# A nanobody against a cyanobacterial NIL domain protein

An arginine on a helix, with glutamates and small nonpolar patches nearby, marked the binding site on this NIL domain-containing protein from Cyanophyceae. All structures and outcomes here were computed, so they are plausible predictions that no experiment has checked.

Target: MSSDTATTELRIRLCIPEPRRNEPIIYTLITEYQLQVNIAAATMGANGIGEGWFDLSLAGPSERIEEAIAYLRTNGLEVWTESEPTDW

Starting nanobody: QVQLVESGGGLVQPGGRLRLSCAASGFTSPPKLMQWYRQSPGTERELVAAIIISNGQTDYGDSVKGRFTISRDNAKTTVYLEMNSLKPEDTATYYCSALHGLEFYWGRGTQVTVSS

Structure prediction before any mutation:
Amino acid sequence: MSSDTATTELRIRLCIPEPRRNEPIIYTLITEYQLQVNIAAATMGANGIGEGWFDLSLAGPSERIEEAIAYLRTNGLEVWTESEPTDW
Amino acid sequence: QVQLVESGGGLVQPGGRLRLSCAASGFTSPPKLMQWYRQSPGTERELVAAIIISNGQTDYGDSVKGRFTISRDNAKTTVYLEMNSLKPEDTATYYCSALHGLEFYWGRGTQVTVSS
């Protein structure tokens, strides 16, 4: 029982391209995947022009974190996780 | 133990086709996501295709859209990459990857060479 309610935390870096900046991506992570999301850092161009990079901490059950990563990866968003190598 | 085994690579002429397979075994439950990546020497890896195993939703890298198709056979925990209209630029080692338990697992890769 207690293992099913256990939460874990995963750091990701997410790129939101300029054409998609009005989409509620972080809202979806919170509401559809029921995750706690902390924005640890963000970098955006002046006047909101260009892509935005967000360092996010996702906290919740590991299965929901996995579903969120799958959502990001299959919806055209560049996402990096610390569990992946940066090169081979 | 977890295994991802790629097969189907080889030498093919430009305009040709190949079908890659990735057989996954040893997982206690189906992975959430399976992916194909590729890499040529001296370059960074490139996402080729991704599929959510439970619902079949897919995405593709821009350089392969319209030419490659990822698909799944959930009964065998196997994904396929159908590669059509192959170009010399598609020459690379193709790697299968699976997301399970917040970890990414990788196969050893299969070589695809497109050359006349």

Numbering runs sequentially along each chain, not by an antibody scheme. Each design was made from and compared with the template, the best design up to that point.

## Q57K + F104E

Q57K + F104E was predicted to be helpful and became the template. In CDR3, F104 had rested against target R73 and E84, whereas E104 formed a salt bridge with R73 and a hydrogen bond to T81. In CDR2, K57 only grazed target T74, to which Q57 had hydrogen-bonded. The new charge pair plausibly outweighed this and other lost polar contacts, though neither edit was isolated.

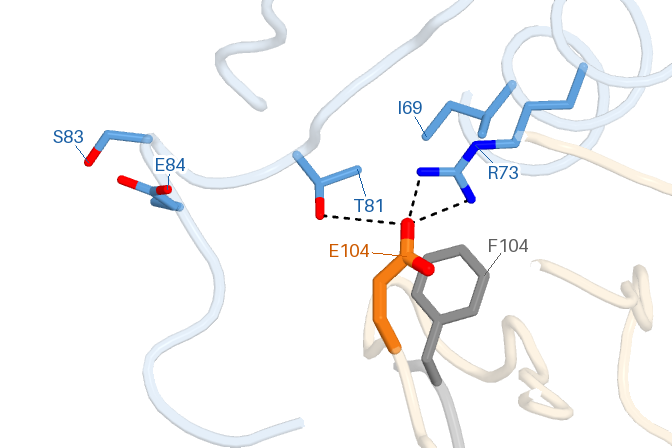
F104E beside target R73, T81 and E84, with the old side chain gray, the new one orange and target residues blue. In every panel, a dashed line is a polar contact in that particular model; some don't hold up in repeat predictions, and the text doesn't count them.

## K32D + Q35K + H100N

K32D + Q35K + H100N gave a large predicted loss, with no reliable binding pose. In CDR1, K32 had formed a salt bridge with target E67, while Q35 skimmed R73. CDR3's H100 had brushed target E66. Both new charges faced like charges, so repulsion was a likely cause.

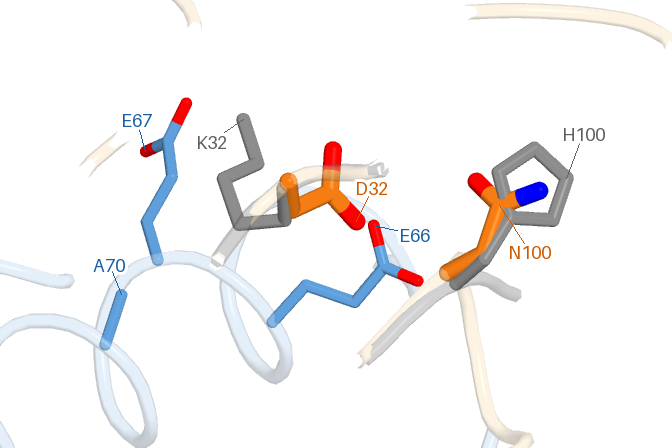
K32D and H100N overlaid on the template's pose, with target E66, E67 and A70.

## K57N + E103H + E104F

K57N + E103H + E104F was predicted to be very harmful, leaving the complex unresolved. K57 had made little contact and CDR3's E103 no steady one, but E104 had held target R73 and T81. Losing that salt bridge probably hurt, yet the starting design had docked with F104, so the other edits may have contributed.

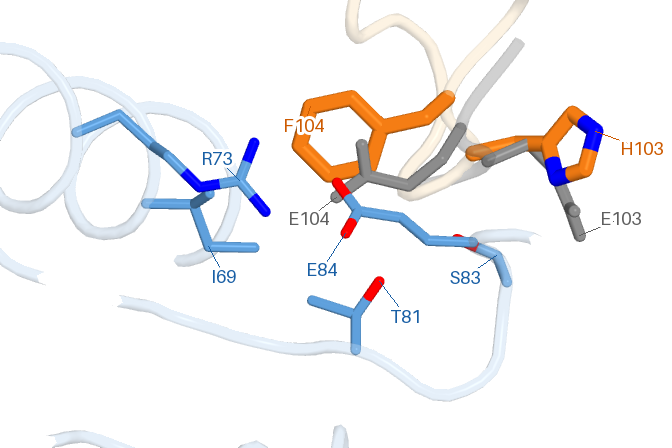
E104F and E103H with target R73, T81 and E84.

## L33R

L33R brought a large predicted loss, and the nanobody no longer docked convincingly. CDR1's L33 had lain against target A70 and R73. Arginine presumably put too much length and positive charge beside R73.

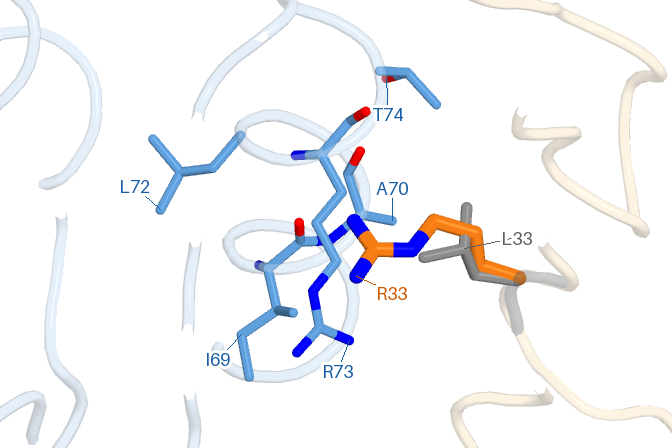
L33R superimposed on the template's pose, near target A70 and R73.

## L99K + G101A

L99K + G101A was predicted to be strongly harmful, with no dependable pose. In CDR3, L99 had covered target I69, and the G101 backbone had hydrogen-bonded to E66. Lysine would be a poor partner for nonpolar I69, though its effect was not separated from alanine's.

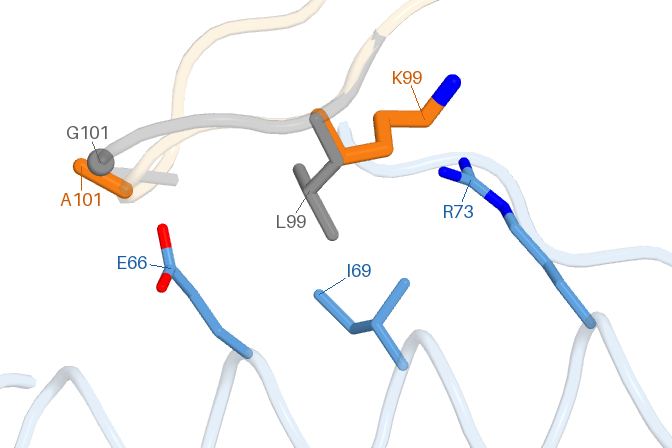
L99K and G101A placed on the template's pose, with target E66 and I69.

## Q35E + D59T + E104Y

For Q35E + D59T + E104Y, the predicted loss was large and the placement uncertain. Q35 had only brushed target R73. CDR2's D59 had touched target T74 and hydrogen-bonded to the G76 backbone, while E104 had paired with R73. Any attraction between E35 and R73 apparently could not make up for replacing both acids.

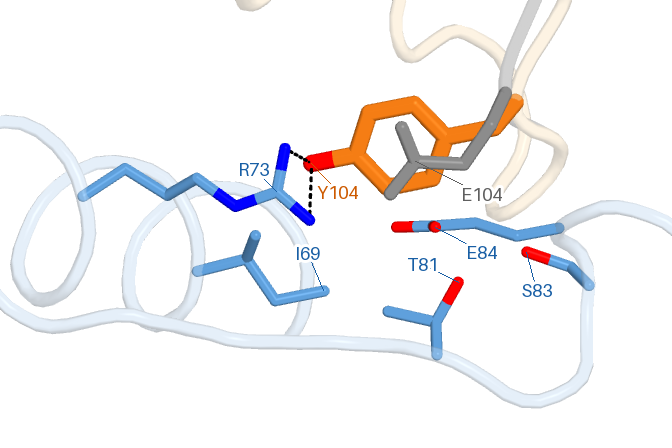
E104Y with target R73, T81 and E84.

## L102F

L102F was predicted to be very harmful, and no trustworthy pose emerged. CDR3's L102 had nestled against target S62, I65 and E66, with its backbone hydrogen-bonded to E66. Phenylalanine is also hydrophobic, so its larger, flat ring was the likely problem.

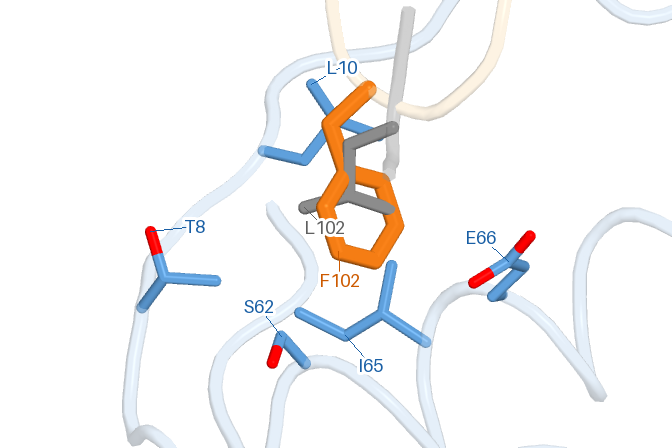
L102F among target L10, S62, I65 and E66.

## L33R + L99W + G101T

L33R + L99W + G101T produced a large predicted loss and no settled binding mode. The edits replaced the leucines against target A70, R73 and I69, and the glycine bonded to E66. L33R had been as damaging alone, so little could be learned about the other two.

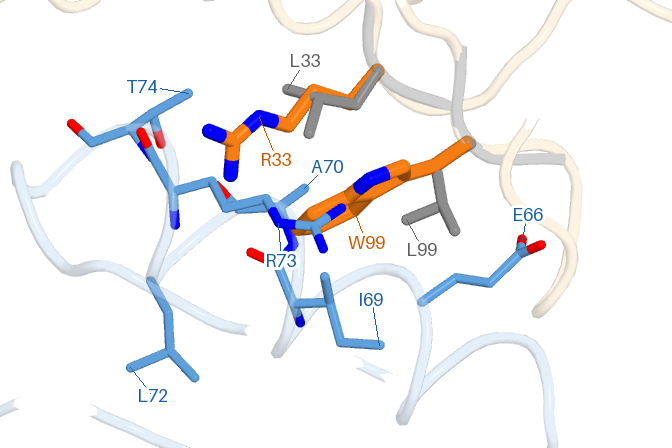
L33R and L99W overlaid on the template's pose, with target I69, A70 and R73.

## G101N

G101N gave a predicted gain and was carried into the template. N101 kept glycine's backbone hydrogen bond to target E66 and added no contact that explained the gain. Asparagine tolerates many of the turn shapes open to glycine and may have steadied the loop. Evidently there was room for a side chain here.

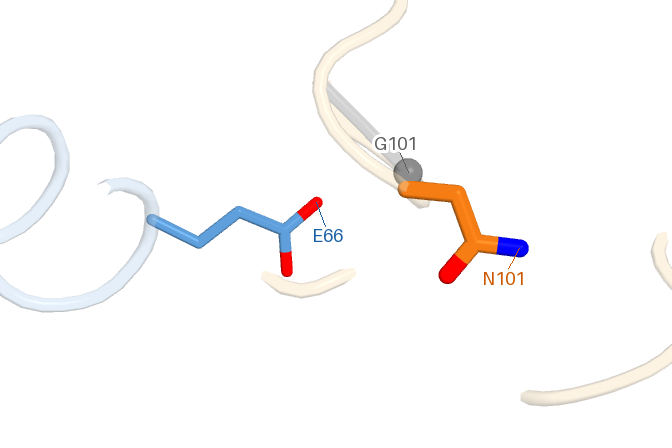
G101N beside target E66.

## P30S + L33G + E103K

P30S + L33G + E103K was predicted to be helpful and became the new template. Binder positions 30 and 103 made no steady contact before or after. G33 gave up leucine's contact with target R73 and only grazed A70. Meanwhile, binder A50 met R73, and K32 settled against target E63 and E67. Removing bulk may have let the surfaces reseat, but no edit could be credited alone.

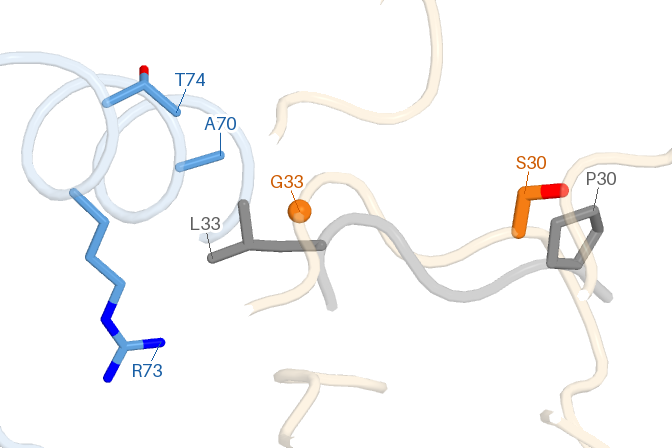
L33G and P30S with target A70, R73 and T74.

## E104K

E104K led to a large predicted loss. E104 had kept its salt bridge with target R73 despite lying near acidic E84. K104 made a backbone hydrogen bond to target S83 but put positive charge beside R73, and binder K32 lost its bridge to E67. This single edit suggested that matching R73 mattered more than matching E84.

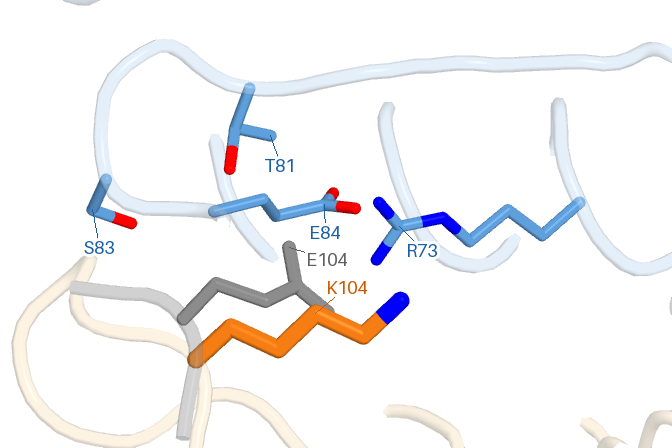
E104K with target R73, S83 and E84.

## Q35E + A50Y

Q35E + A50Y was predicted to be highly harmful, leaving no credible pose. Both Q35 and CDR2's A50 had rested against target R73. Tyrosine may have crowded that spot, although Q35E, present in an earlier large loss too, could also have been responsible.

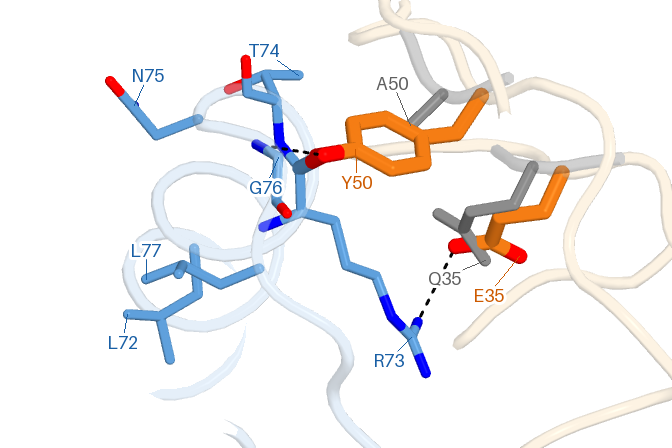
A50Y and Q35E near target R73, T74 and G76.

## L99G

With L99G came a large predicted loss, and docking became unreliable. L99 had lain across target E66 and I69. Glycine removed that hydrophobic cover and may also have loosened CDR3.

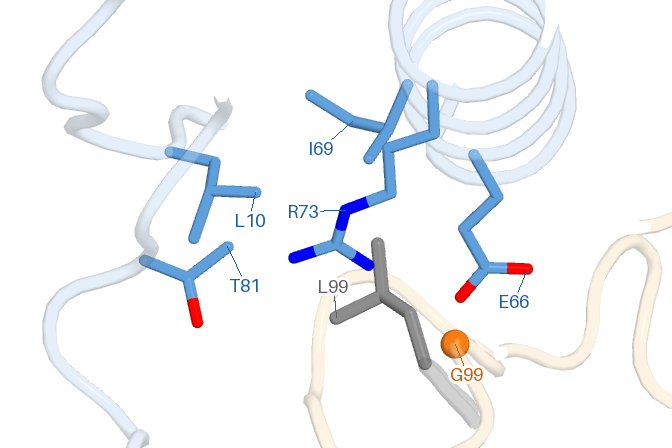
L99G laid onto the template's pose, with target E66 and I69.

## A50R

A50R was predicted to be very harmful. Like alanine, R50 touched target R73, and it added a hydrogen bond to that residue's backbone. However, binder Q35 lost contact with R73, binder Y37 left target W80, and the salt bridge from K32 to target E67 broke. The long, positive side chain seemed to disturb more than its new bond repaid.

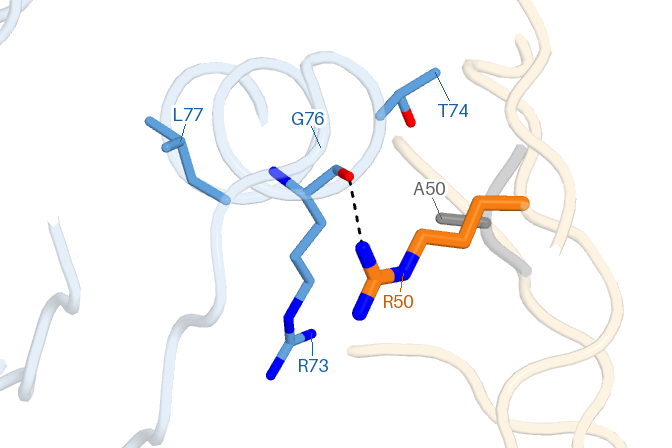
A50R with target R73, T74 and G76.

## K32V + L99I

K32V + L99I gave a predicted loss. V32 still touched target E66 and E67 but lost lysine's salt bridge with E67 and its reach to E63. I99 met target E66 and I69 as leucine had. The missing charge was the likelier cause, though isoleucine's different branching could have mattered.

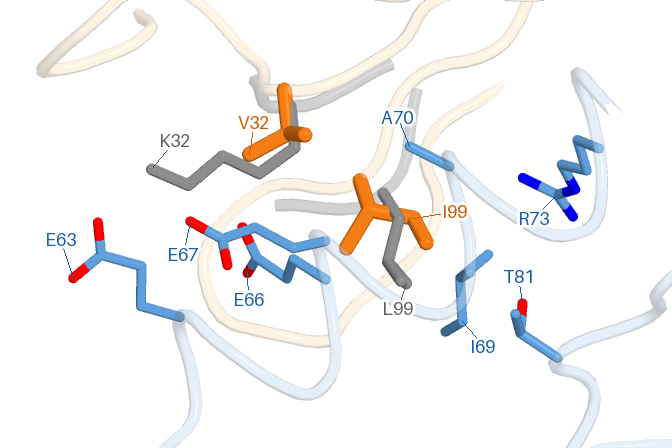
K32V and L99I with target E63, E66, E67 and I69.

## K32E + L99K

K32E + L99K was predicted to be severely harmful, with no stable placement. K32 had faced target E63, E66 and E67, and L99 had covered I69. An acid among acids and a charge against a nonpolar patch could each have contributed.

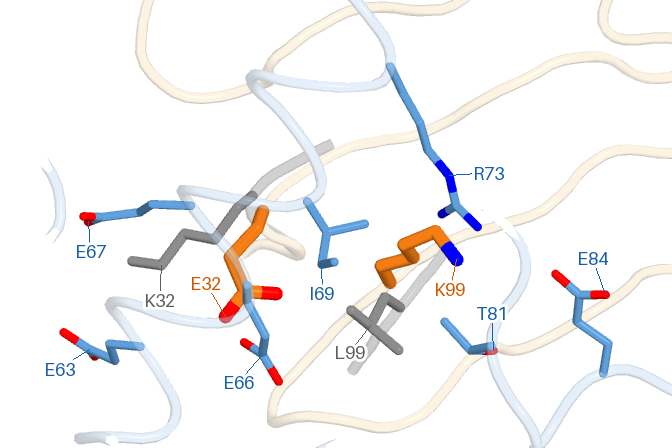
K32E and L99K superimposed on the template's pose, with target E63, E66, E67 and I69.

## What the predictions favored

The best design carried P30S + L33G + Q57K + G101N + E103K + F104E, a large predicted gain over the start, with a confidently modelled interface.

Final nanobody: QVQLVESGGGLVQPGGRLRLSCAASGFTSSPKGMQWYRQSPGTERELVAAIIISNGKTDYGDSVKGRFTISRDNAKTTVYLEMNSLKPEDTATYYCSALHNLKEYWGRGTQVTVSS

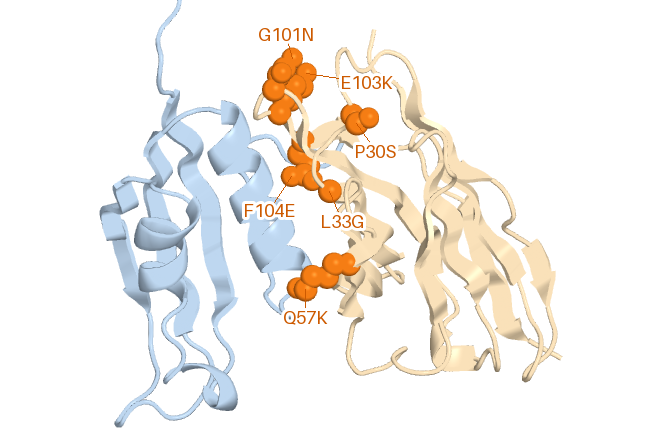
The final complex, with the target pale blue, the binder pale orange and side chains that differ from the start as orange spheres.

The predictions favored a binder that matched the charges along the target helix: an acid at 104 for target R73 and, less directly tested, a lysine at 32 for E67 and its acidic neighbors. They also favored leucine at 99 over target I69, and leucine at 102 against L10, S62 and I65. The backbones of binder 101 and 102 hydrogen-bonded to target E66, with asparagine preferred to glycine at 101.

Small residues at binder 33 and 50 suited the space around target A70 and R73. Binder I52, K57 and D59 met target T74, and framework Y37, R45 and W106 met W80, though none of these was tested alone.

The changes to avoid were positive charge near target R73 from binder 33, 50 or 104, a phenylalanine at 102, removal of the side chain at 99 and, probably, an acid at 32.